The site on 2-oxo-4-hydroxy-4-carboxy-5-ureidoimidazoline decarboxylase from Micrococcales poses a problem of mixed chemistry. A small nonpolar patch on a helix is bordered by acidic side chains, arginines, a histidine and a loop. A binder has to cover the patch while accommodating polar groups that would otherwise interact with water.

Target sequence: MIDDTPRTRELLTTALHVRRWVDEVAAGCPYDDVEAMLPVADLAARHLSDAEVGEAMAGHPRIGERGTGSGAALSRSEQSSSTTEDPALVAAMAEGNAAYEQRFGRIFLIRAAGRTRPEILAELRRRLTSDPETETREAADQLRQIALLRLNTLFA

The starting design is a helical minibinder of 86 residues: SKKKEIRARNRAQFKALFILYKRLTPEDGPSYQEAKSLFQKAIAANSLKDQKKYAKKLIKLVEKQKEIDEDLKQLILENLEDIVKR

Modelled complex:
Amino acid sequence: MIDDTPRTRELLTTALHVRRWVDEVAAGCPYDDVEAMLPVADLAARHLSDAEVGEAMAGHPRIGERGTGSGAALSRSEQSSSTTEDPALVAAMAEGNAAYEQRFGRIFLIRAAGRTRPEILAELRRRLTSDPETETREAADQLRQIALLRLNTLFA
Amino acid sequence: SKKKEIRARNRAQFKALFILYKRLTPEDGPSYQEAKSLFQKAIAANSLKDQKKYAKKLIKLVEKQKEIDEDLKQLILENLEDIVKR
Repeated sequence: MIDDTPRTRELLTTALHVRRWVDEVAAGCPYDDVEAMLPVADLAARHLSDAEVGEAMAGHPRIGERGTGSGAALSRSEQSSSTTEDPALVAAMAEGNAAYEQRFGRIFLIRAAGRTRPEILAELRRRLTSDPETETREAADQLRQIALLRLNTLFA
Repeated sequence: SKKKEIRARNRAQFKALFILYKRLTPEDGPSYQEAKSLFQKAIAANSLKDQKKYAKKLIKLVEKQKEIDEDLKQLILENLEDIVKR
């Protein structure tokens, strides 16, 4: 049983830092379990506005930065990979992230679970060439996917 | 039980769809009160048969909505159809 409590709202905020979304998902409480919450969370995260995308980005650290609070441990786990990385791949990711941030004014976000590092780099390069409106919609979709993944962990 | 789990999932979907519907439609429109009544009955329903009945009624009402963005209307309709099919 998941009830509308300050703790529940804290966990929702960790999943997606968007006040409207947190309020809408919490309004569906009580939920029997996370499986009952996921459809509500998904629907509420469709069509995030540009302002809401910006609001959500406050909870996502850059490479080399540490976030504070409950989101930081999840971010490290979500970005965890194999023990050894190709130095050329590391350099390409750093270059791509810098170019992305310079062009779009925000960090690059992608649901990393289920993707290899070369796949992430390919997506970064593809999305770097998108027009800003298209890229904002893609970032919103990735934020939604990351949120749903986080809910499974946070409410397990 | 399996039926209890299905009813609970349907109820959560009705709650989510009602929240979305309220965001997308004006409160002073004539169809809003009809939709509100149907969503409230769907959320309160204690049987799969009643949940499916109210989902079908909501489908007909939502199909006629002209003020809802077509992609969002289709999303609502797909979720309601899922309930009917369970």

All structures and effects on binding described here are predicted by computation, not measured.

In helix 1 of the starting binder, A12, K15, A16, L17 and I19 rest against target Y31, G28, V40, L43 and E24, respectively, and binder R23 forms a salt bridge with target E24 beside target R20. In helix 4, binder L72 meets target H47, and binder L75 lies against target L43 and R46. Each design is made from, and compared with, the best design so far, called the parent. All mutations are in the binder.

## Design 1: Q65I

Q65I places a nonpolar side chain at a loop position that has no lasting contact with the target. Predicted affinity is essentially unchanged, and the parent is kept. I65 also stays clear of the target. Elsewhere, binder K15 and R23 gain hydrogen bonds to the backbone of target P30 and A44, respectively, while packing is lost between R23 and target R20 and between binder L72 and target H47. These shifts may offset each other.

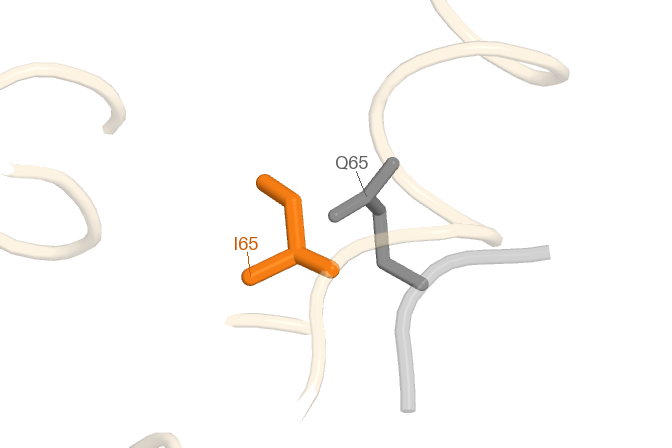
Q65I is shown with the old side chain in gray and the new one in orange; target residues, blue in the close-ups, are too distant to appear here. In every panel, a dashed line is a polar contact in that particular model; a bond that most other predictions lack is treated as absent in the text.

## Design 2: N79D

N79D converts an amide in helix 4, which only grazes target L43, into a carboxylate. The mutation is predicted to weaken binding and is dropped. The complex cannot be modelled with confidence, so the new contacts are unknown. Because the two side chains are similar in size, the likely cost is a negative charge beside a nonpolar surface.

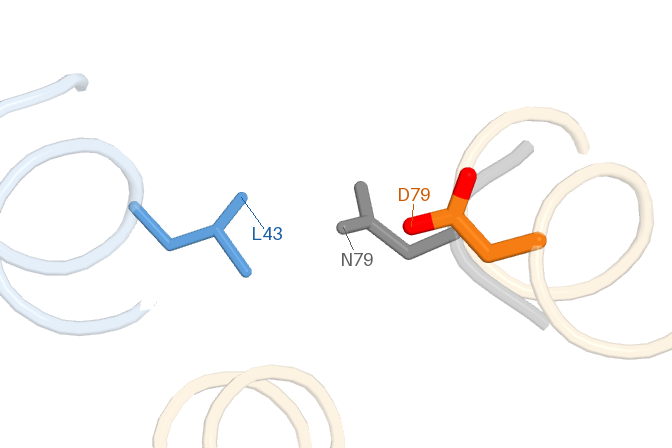
N79D is shown beside target L43.

## Design 3: L75M

Binder L75 lies against target L43 and R46, and L75M gives it a longer, unbranched side chain. The design is predicted to bind about as well as the parent, which is retained. M75 meets the same target residues, suggesting that either nonpolar shape can cover L43 and the hydrocarbon part of R46.

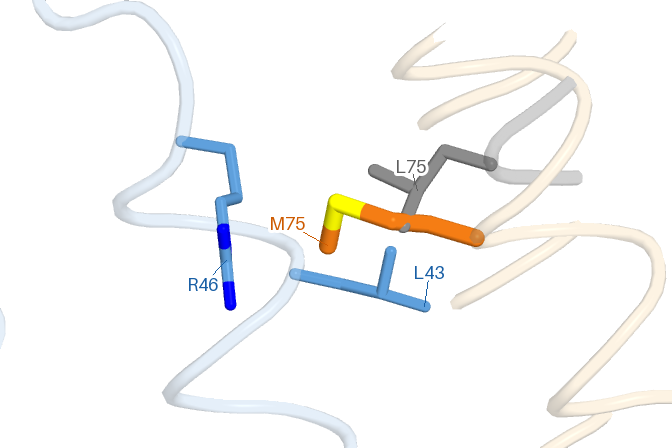
L75M is shown with target L43 and R46.

## Design 4: K15E

K15E reverses the charge of a helix 1 residue that touches target G28. Predicted affinity falls, so K15 stays. No reliable bound arrangement emerges. Lysine can donate hydrogen bonds to backbone carbonyls in this part of the target, whereas glutamate cannot and may also be repelled by the acidic residues of the site.

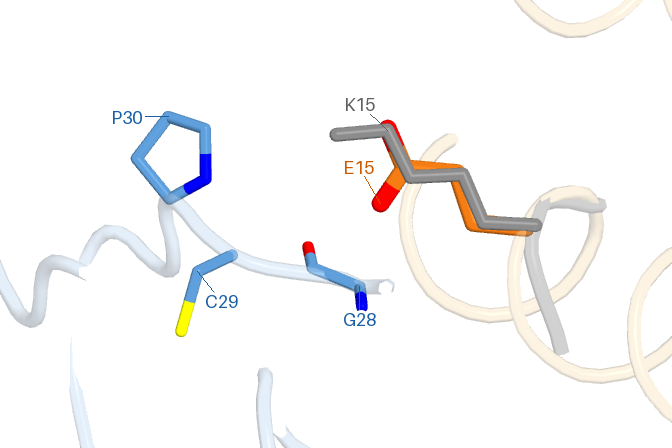
K15E is laid onto the parent's pose, with target G28, C29 and P30.

## Design 5: R23Q

Binder R23 pairs with target E24 and lies against target R20, despite their like charges. R23Q substitutes a shorter, neutral side chain. This design is predicted to bind worse and is set aside. Its position on the target is uncertain, but losing the salt bridge plausibly costs more than is gained by relieving repulsion from R20.

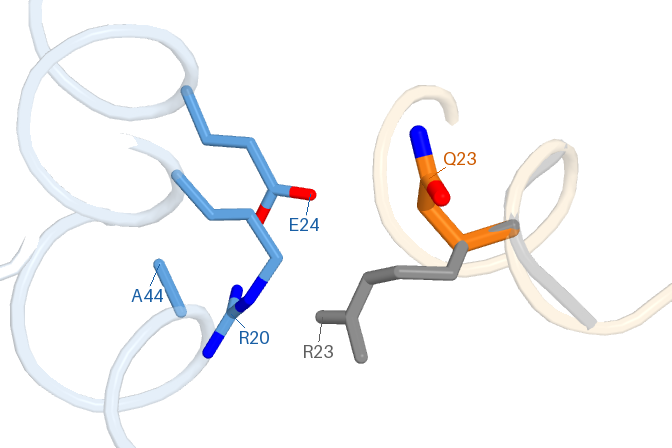
R23Q is overlaid on the parent's pose near target R20, E24 and A44.

## Design 6: R23W

R23W puts a large aromatic ring in place of the same arginine, next to target R20 and E24. The change is predicted to destabilize the complex, and the parent stands. There is no dependable model of the new contacts. Tryptophan can stack against arginine, but that possibility apparently does not compensate for the ion pair with E24.

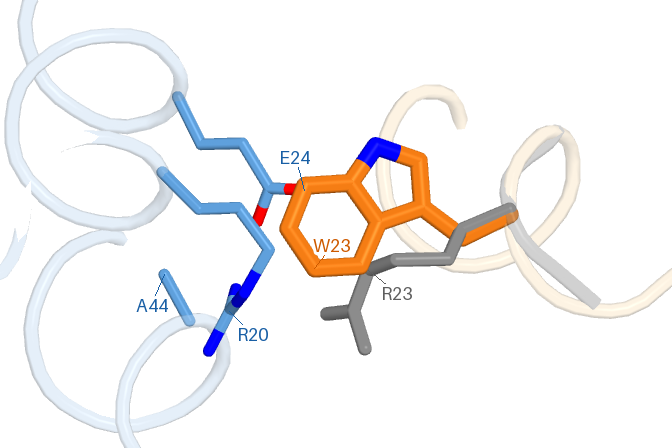
R23W is placed in the parent's pose, with target R20, E24 and A44.

## Design 7: L17I, P30K and D71E

L17I alters a helix 1 residue that rests on target L43. It comes with P30K in a binder loop and D71E in helix 4, where neither original residue holds a steady target contact. Together they are predicted to strengthen binding, and all three pass into the new parent.

I17 only brushes L43, and K30 remains off the interface. E71 now reaches target H47, and binder K15 gains a hydrogen bond to the backbone of target P30. The longer reach of glutamate is a plausible source of the gain, but no mutation is tested alone, so none can be given the credit.

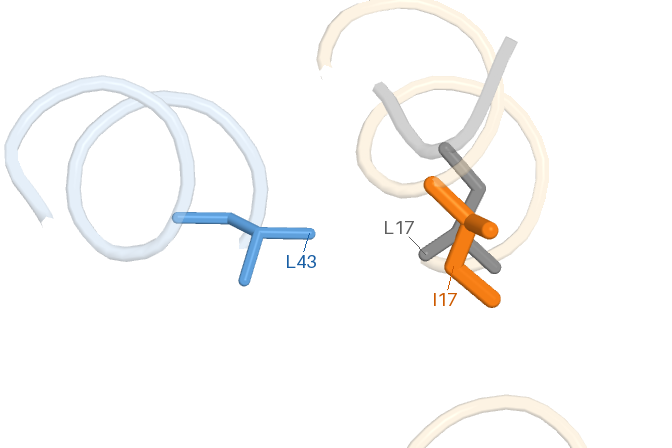
L17I is shown next to target L43.

## Design 8: R23K

R23K keeps the positive charge of the residue that contacts target R20 and forms the salt bridge with target E24. Predicted affinity falls sharply, and arginine is retained. The variant cannot be placed reliably on the target. Charge alone therefore seems insufficient: the length of arginine and its flat guanidinium group may be needed to engage E24 while lying against R20.

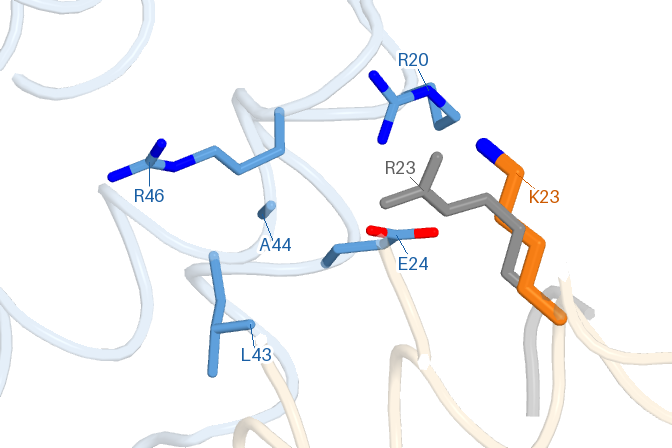
R23K is shown among target R20, E24, L43, A44 and R46.

## Design 9: L72N

Binder L72 makes a packing contact with target H47, and L72N replaces it with a polar amide. The design is predicted to bind far better and becomes the parent. N72 forms a hydrogen bond with H47. The histidine ring carries polar nitrogens, so a neutral hydrogen-bonding partner probably suits it better than a purely hydrocarbon neighbor.

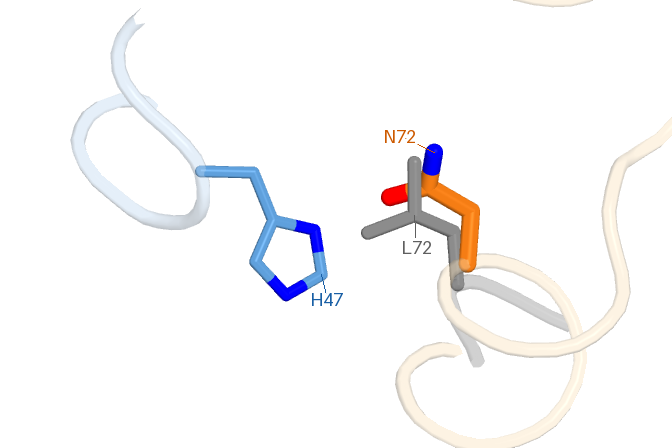
L72N is shown with target H47.

## Design 10: Q13N, A16V and R23F

Q13N shortens a residue that lightly touches target P39, and A16V enlarges one seated against target P39, V40 and L43. R23F removes the arginine that engages target R20 and E24. The combination is predicted to destabilize the complex greatly and is discarded. No trustworthy binding mode is found. Loss of R23 is a likely contributor, given the single mutations there, and valine may crowd the nonpolar patch, but the effects cannot be separated.

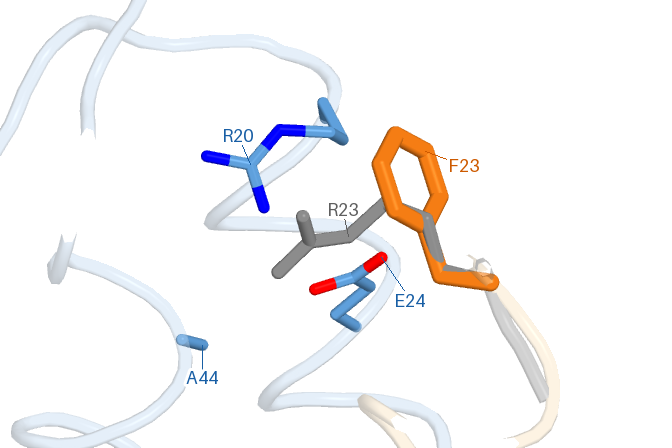
R23F is superimposed on the parent's pose, with target R20, E24 and A44.

## Design 11: R11V, A16T and L20M

This design combines R11V, A16T and L20M in helix 1. In the parent, R11 has no persistent target contact, A16 sits against target P39, V40 and L43, and L20 also meets L43. Predicted binding is much weaker, and none of the mutations is kept. The new interface cannot be defined. As in design 10, a branched side chain replaces A16, which hints at limited room there, although either of the other mutations could be responsible.

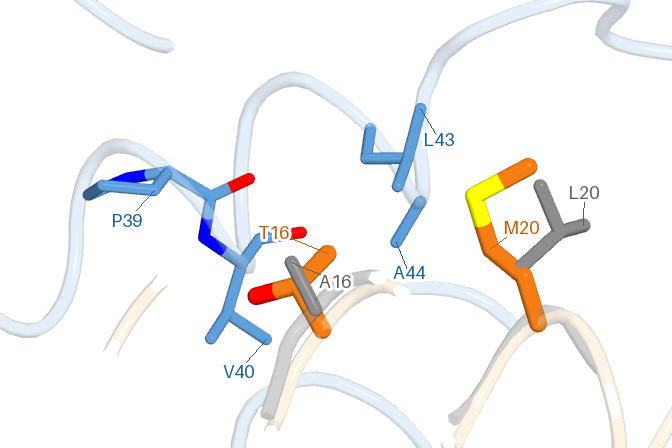
A16T and L20M are laid onto the parent's pose beside target P39, V40, L43 and A44.

## Design 12: E63K

E63K reverses a charge in helix 3, at a position that does not engage the target. Predicted affinity holds about level, and the parent is unchanged. K63 finds no steady partner on the target either, which probably explains the tolerance.

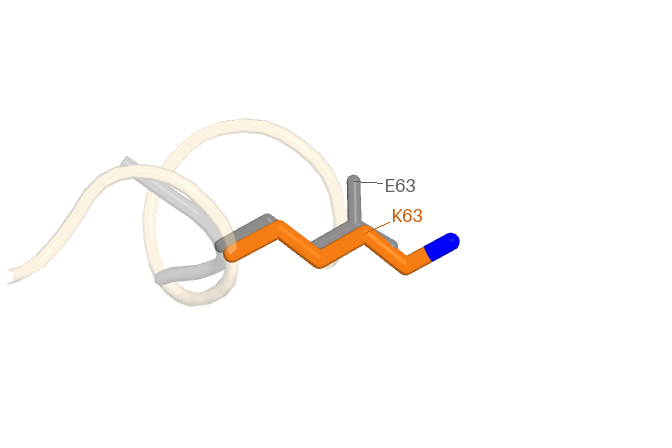
E63K is shown with no target residue near enough to draw.

## Design 13: L75K

L75K introduces a positive charge where leucine covers target L43 and R46. The mutation is predicted to weaken binding severely and is rejected. The modelled complex is too uncertain to assign contacts. Since methionine is tolerated here, the likely problem is the charged amine, which would be poorly hydrated beside L43 and repelled by R46.

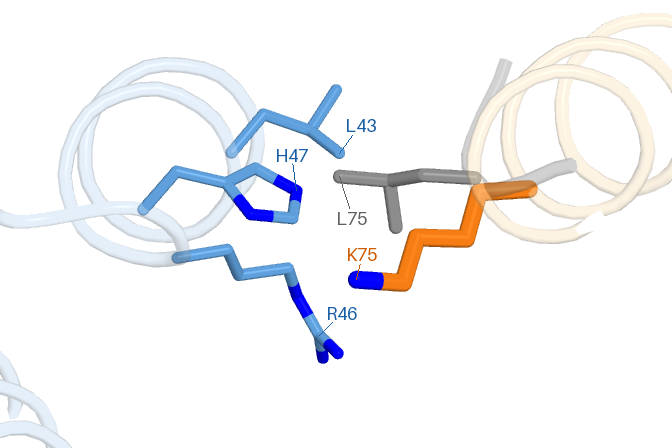
L75K is shown with target L43, R46 and H47.

## Design 14: I19V

I19V trims one carbon from the helix 1 side chain that leans on target E24. No appreciable change in binding is predicted, so I19 remains. V19 preserves the contact with E24, suggesting that the extra carbon contributes little.

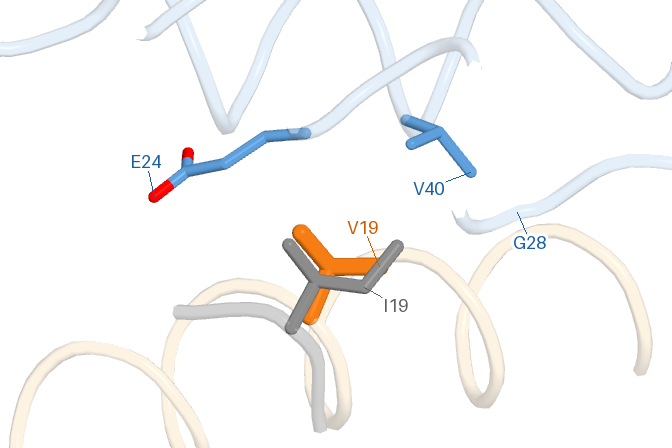
I19V is shown near target E24, G28 and V40.

## Design 15: Q13N, I19A and R23K

Q13N, I19A and R23K each shorten a helix 1 side chain. In the parent, Q13 skims target P39, I19 touches target E24, and R23 engages target E24 and R20. The design is predicted to bind far worse and is not carried forward. Its bound geometry is unresolved. R23K alone causes a large predicted loss in design 8 and could account for this one, leaving the effects of Q13N and I19A unknown.

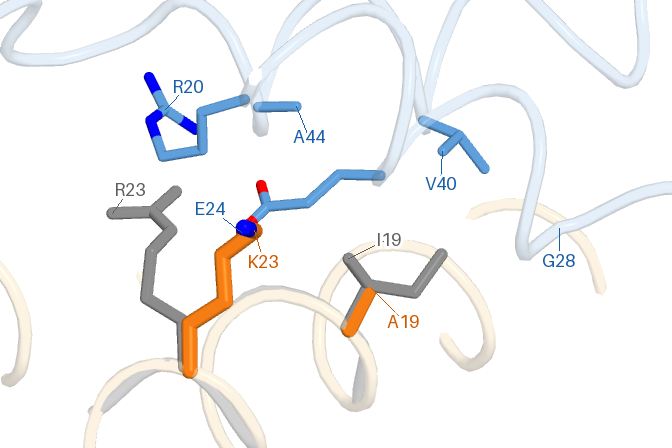
R23K and I19A are overlaid on the parent's pose, with target R20, E24, G28, V40 and A44.

## Design 16: A8K

Binder A8, in helix 1, makes no stable contact with the target, and A8K gives it a long, positively charged side chain. Predicted affinity rises, and this design becomes the parent. K8 forms a salt bridge with target D33. Lysine appears to extend the interface to an acidic loop that alanine cannot reach.

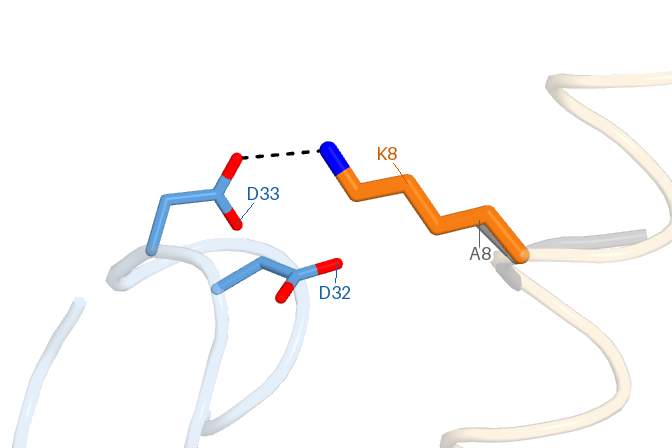
A8K is shown with target D32 and D33.

## Design 17: N72D

N72D exchanges the amide that hydrogen-bonds to target H47 for a carboxylate of similar shape. It is predicted to destabilize the complex strongly, so N72 is kept. D72 still forms a hydrogen bond with H47, and the contacts alone do not explain the loss. One possibility is that a negative charge is costly to bury here, particularly next to binder E71.

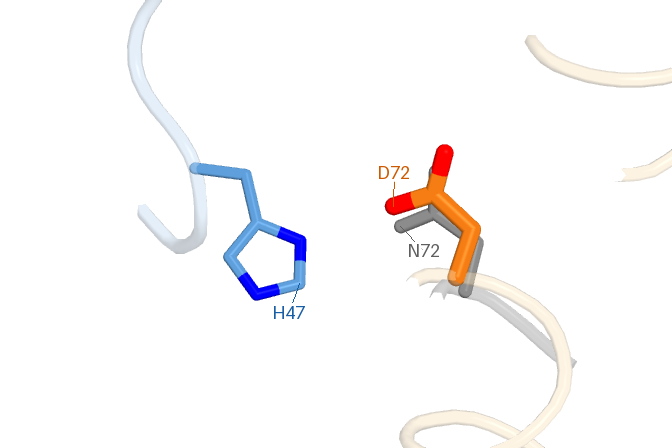
N72D is shown beside target H47.

## Design 18: L58I

L58I changes the branching of a helix 3 residue that lies outside the interface. Predicted binding is about the same, and the parent is retained. I58 likewise has no steady target contact, and the binder's fold presumably accommodates either isomer.

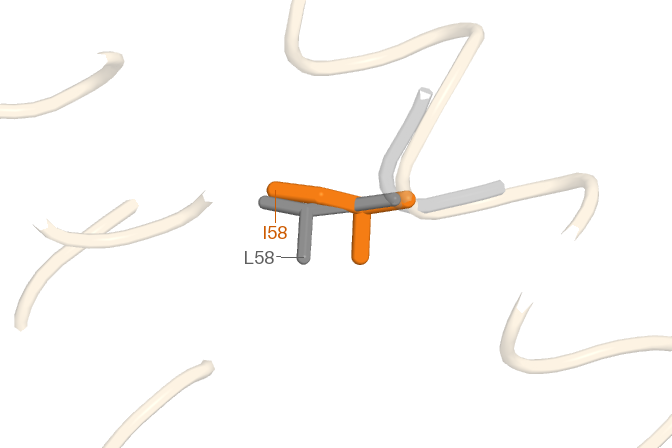
L58I is shown without target residues, as none is close enough.

## What the target wants from a binder

The best design overall is design 16, which carries A8K, L17I, P30K, D71E and L72N and is predicted to bind far better than the starting design.

Final sequence: SKKKEIRKRNRAQFKAIFILYKRLTPEDGKSYQEAKSLFQKAIAANSLKDQKKYAKKLIKLVEKQKEIDEENKQLILENLEDIVKR

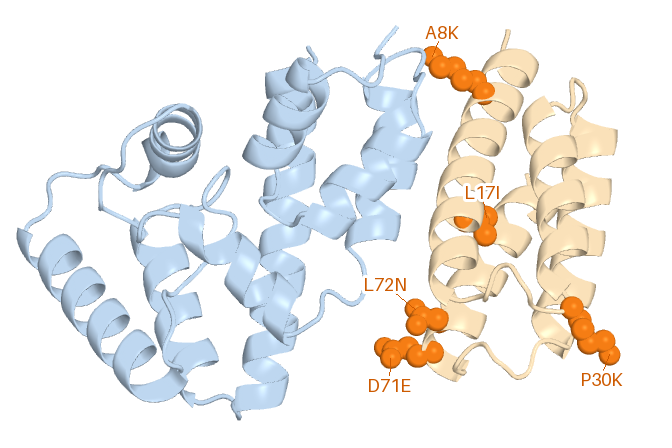
The final complex is shown with the target in pale blue, the binder in pale orange and the side chains that differ from the start as orange spheres.

The predictions favor an uncharged, mostly nonpolar center built from binder helices 1 and 4. Binder A12 rests on target A36 and P39, and binder A16 on target P39, V40 and L43, while binder L20, L75 and N79 gather around L43. Position 75, which also meets target R46, accepts leucine or methionine, and position 19 accepts isoleucine or valine against target E24. Alanine is the cautious choice at position 16, although larger residues are tested there only alongside other mutations.

Around this center, the predictions favor specific polar partners. On helix 1, these are arginine at position 23 for target E24, lysine at 15 for the backbone of target G28 and P30, and lysine at 8 for target D33. On helix 4, a neutral asparagine at 72 hydrogen-bonds to target H47 and gives the largest predicted gain of any step. Binder E71 also hydrogen-bonds to H47 in the final model, though its separate contribution is untested.

The predictions disfavor replacing binder R23, even with lysine, placing lysine at position 75, and introducing acidic residues at 15, 72 or 79. The mutations tried away from the interface, at binder positions 58, 63 and 65, leave predicted affinity about where it is.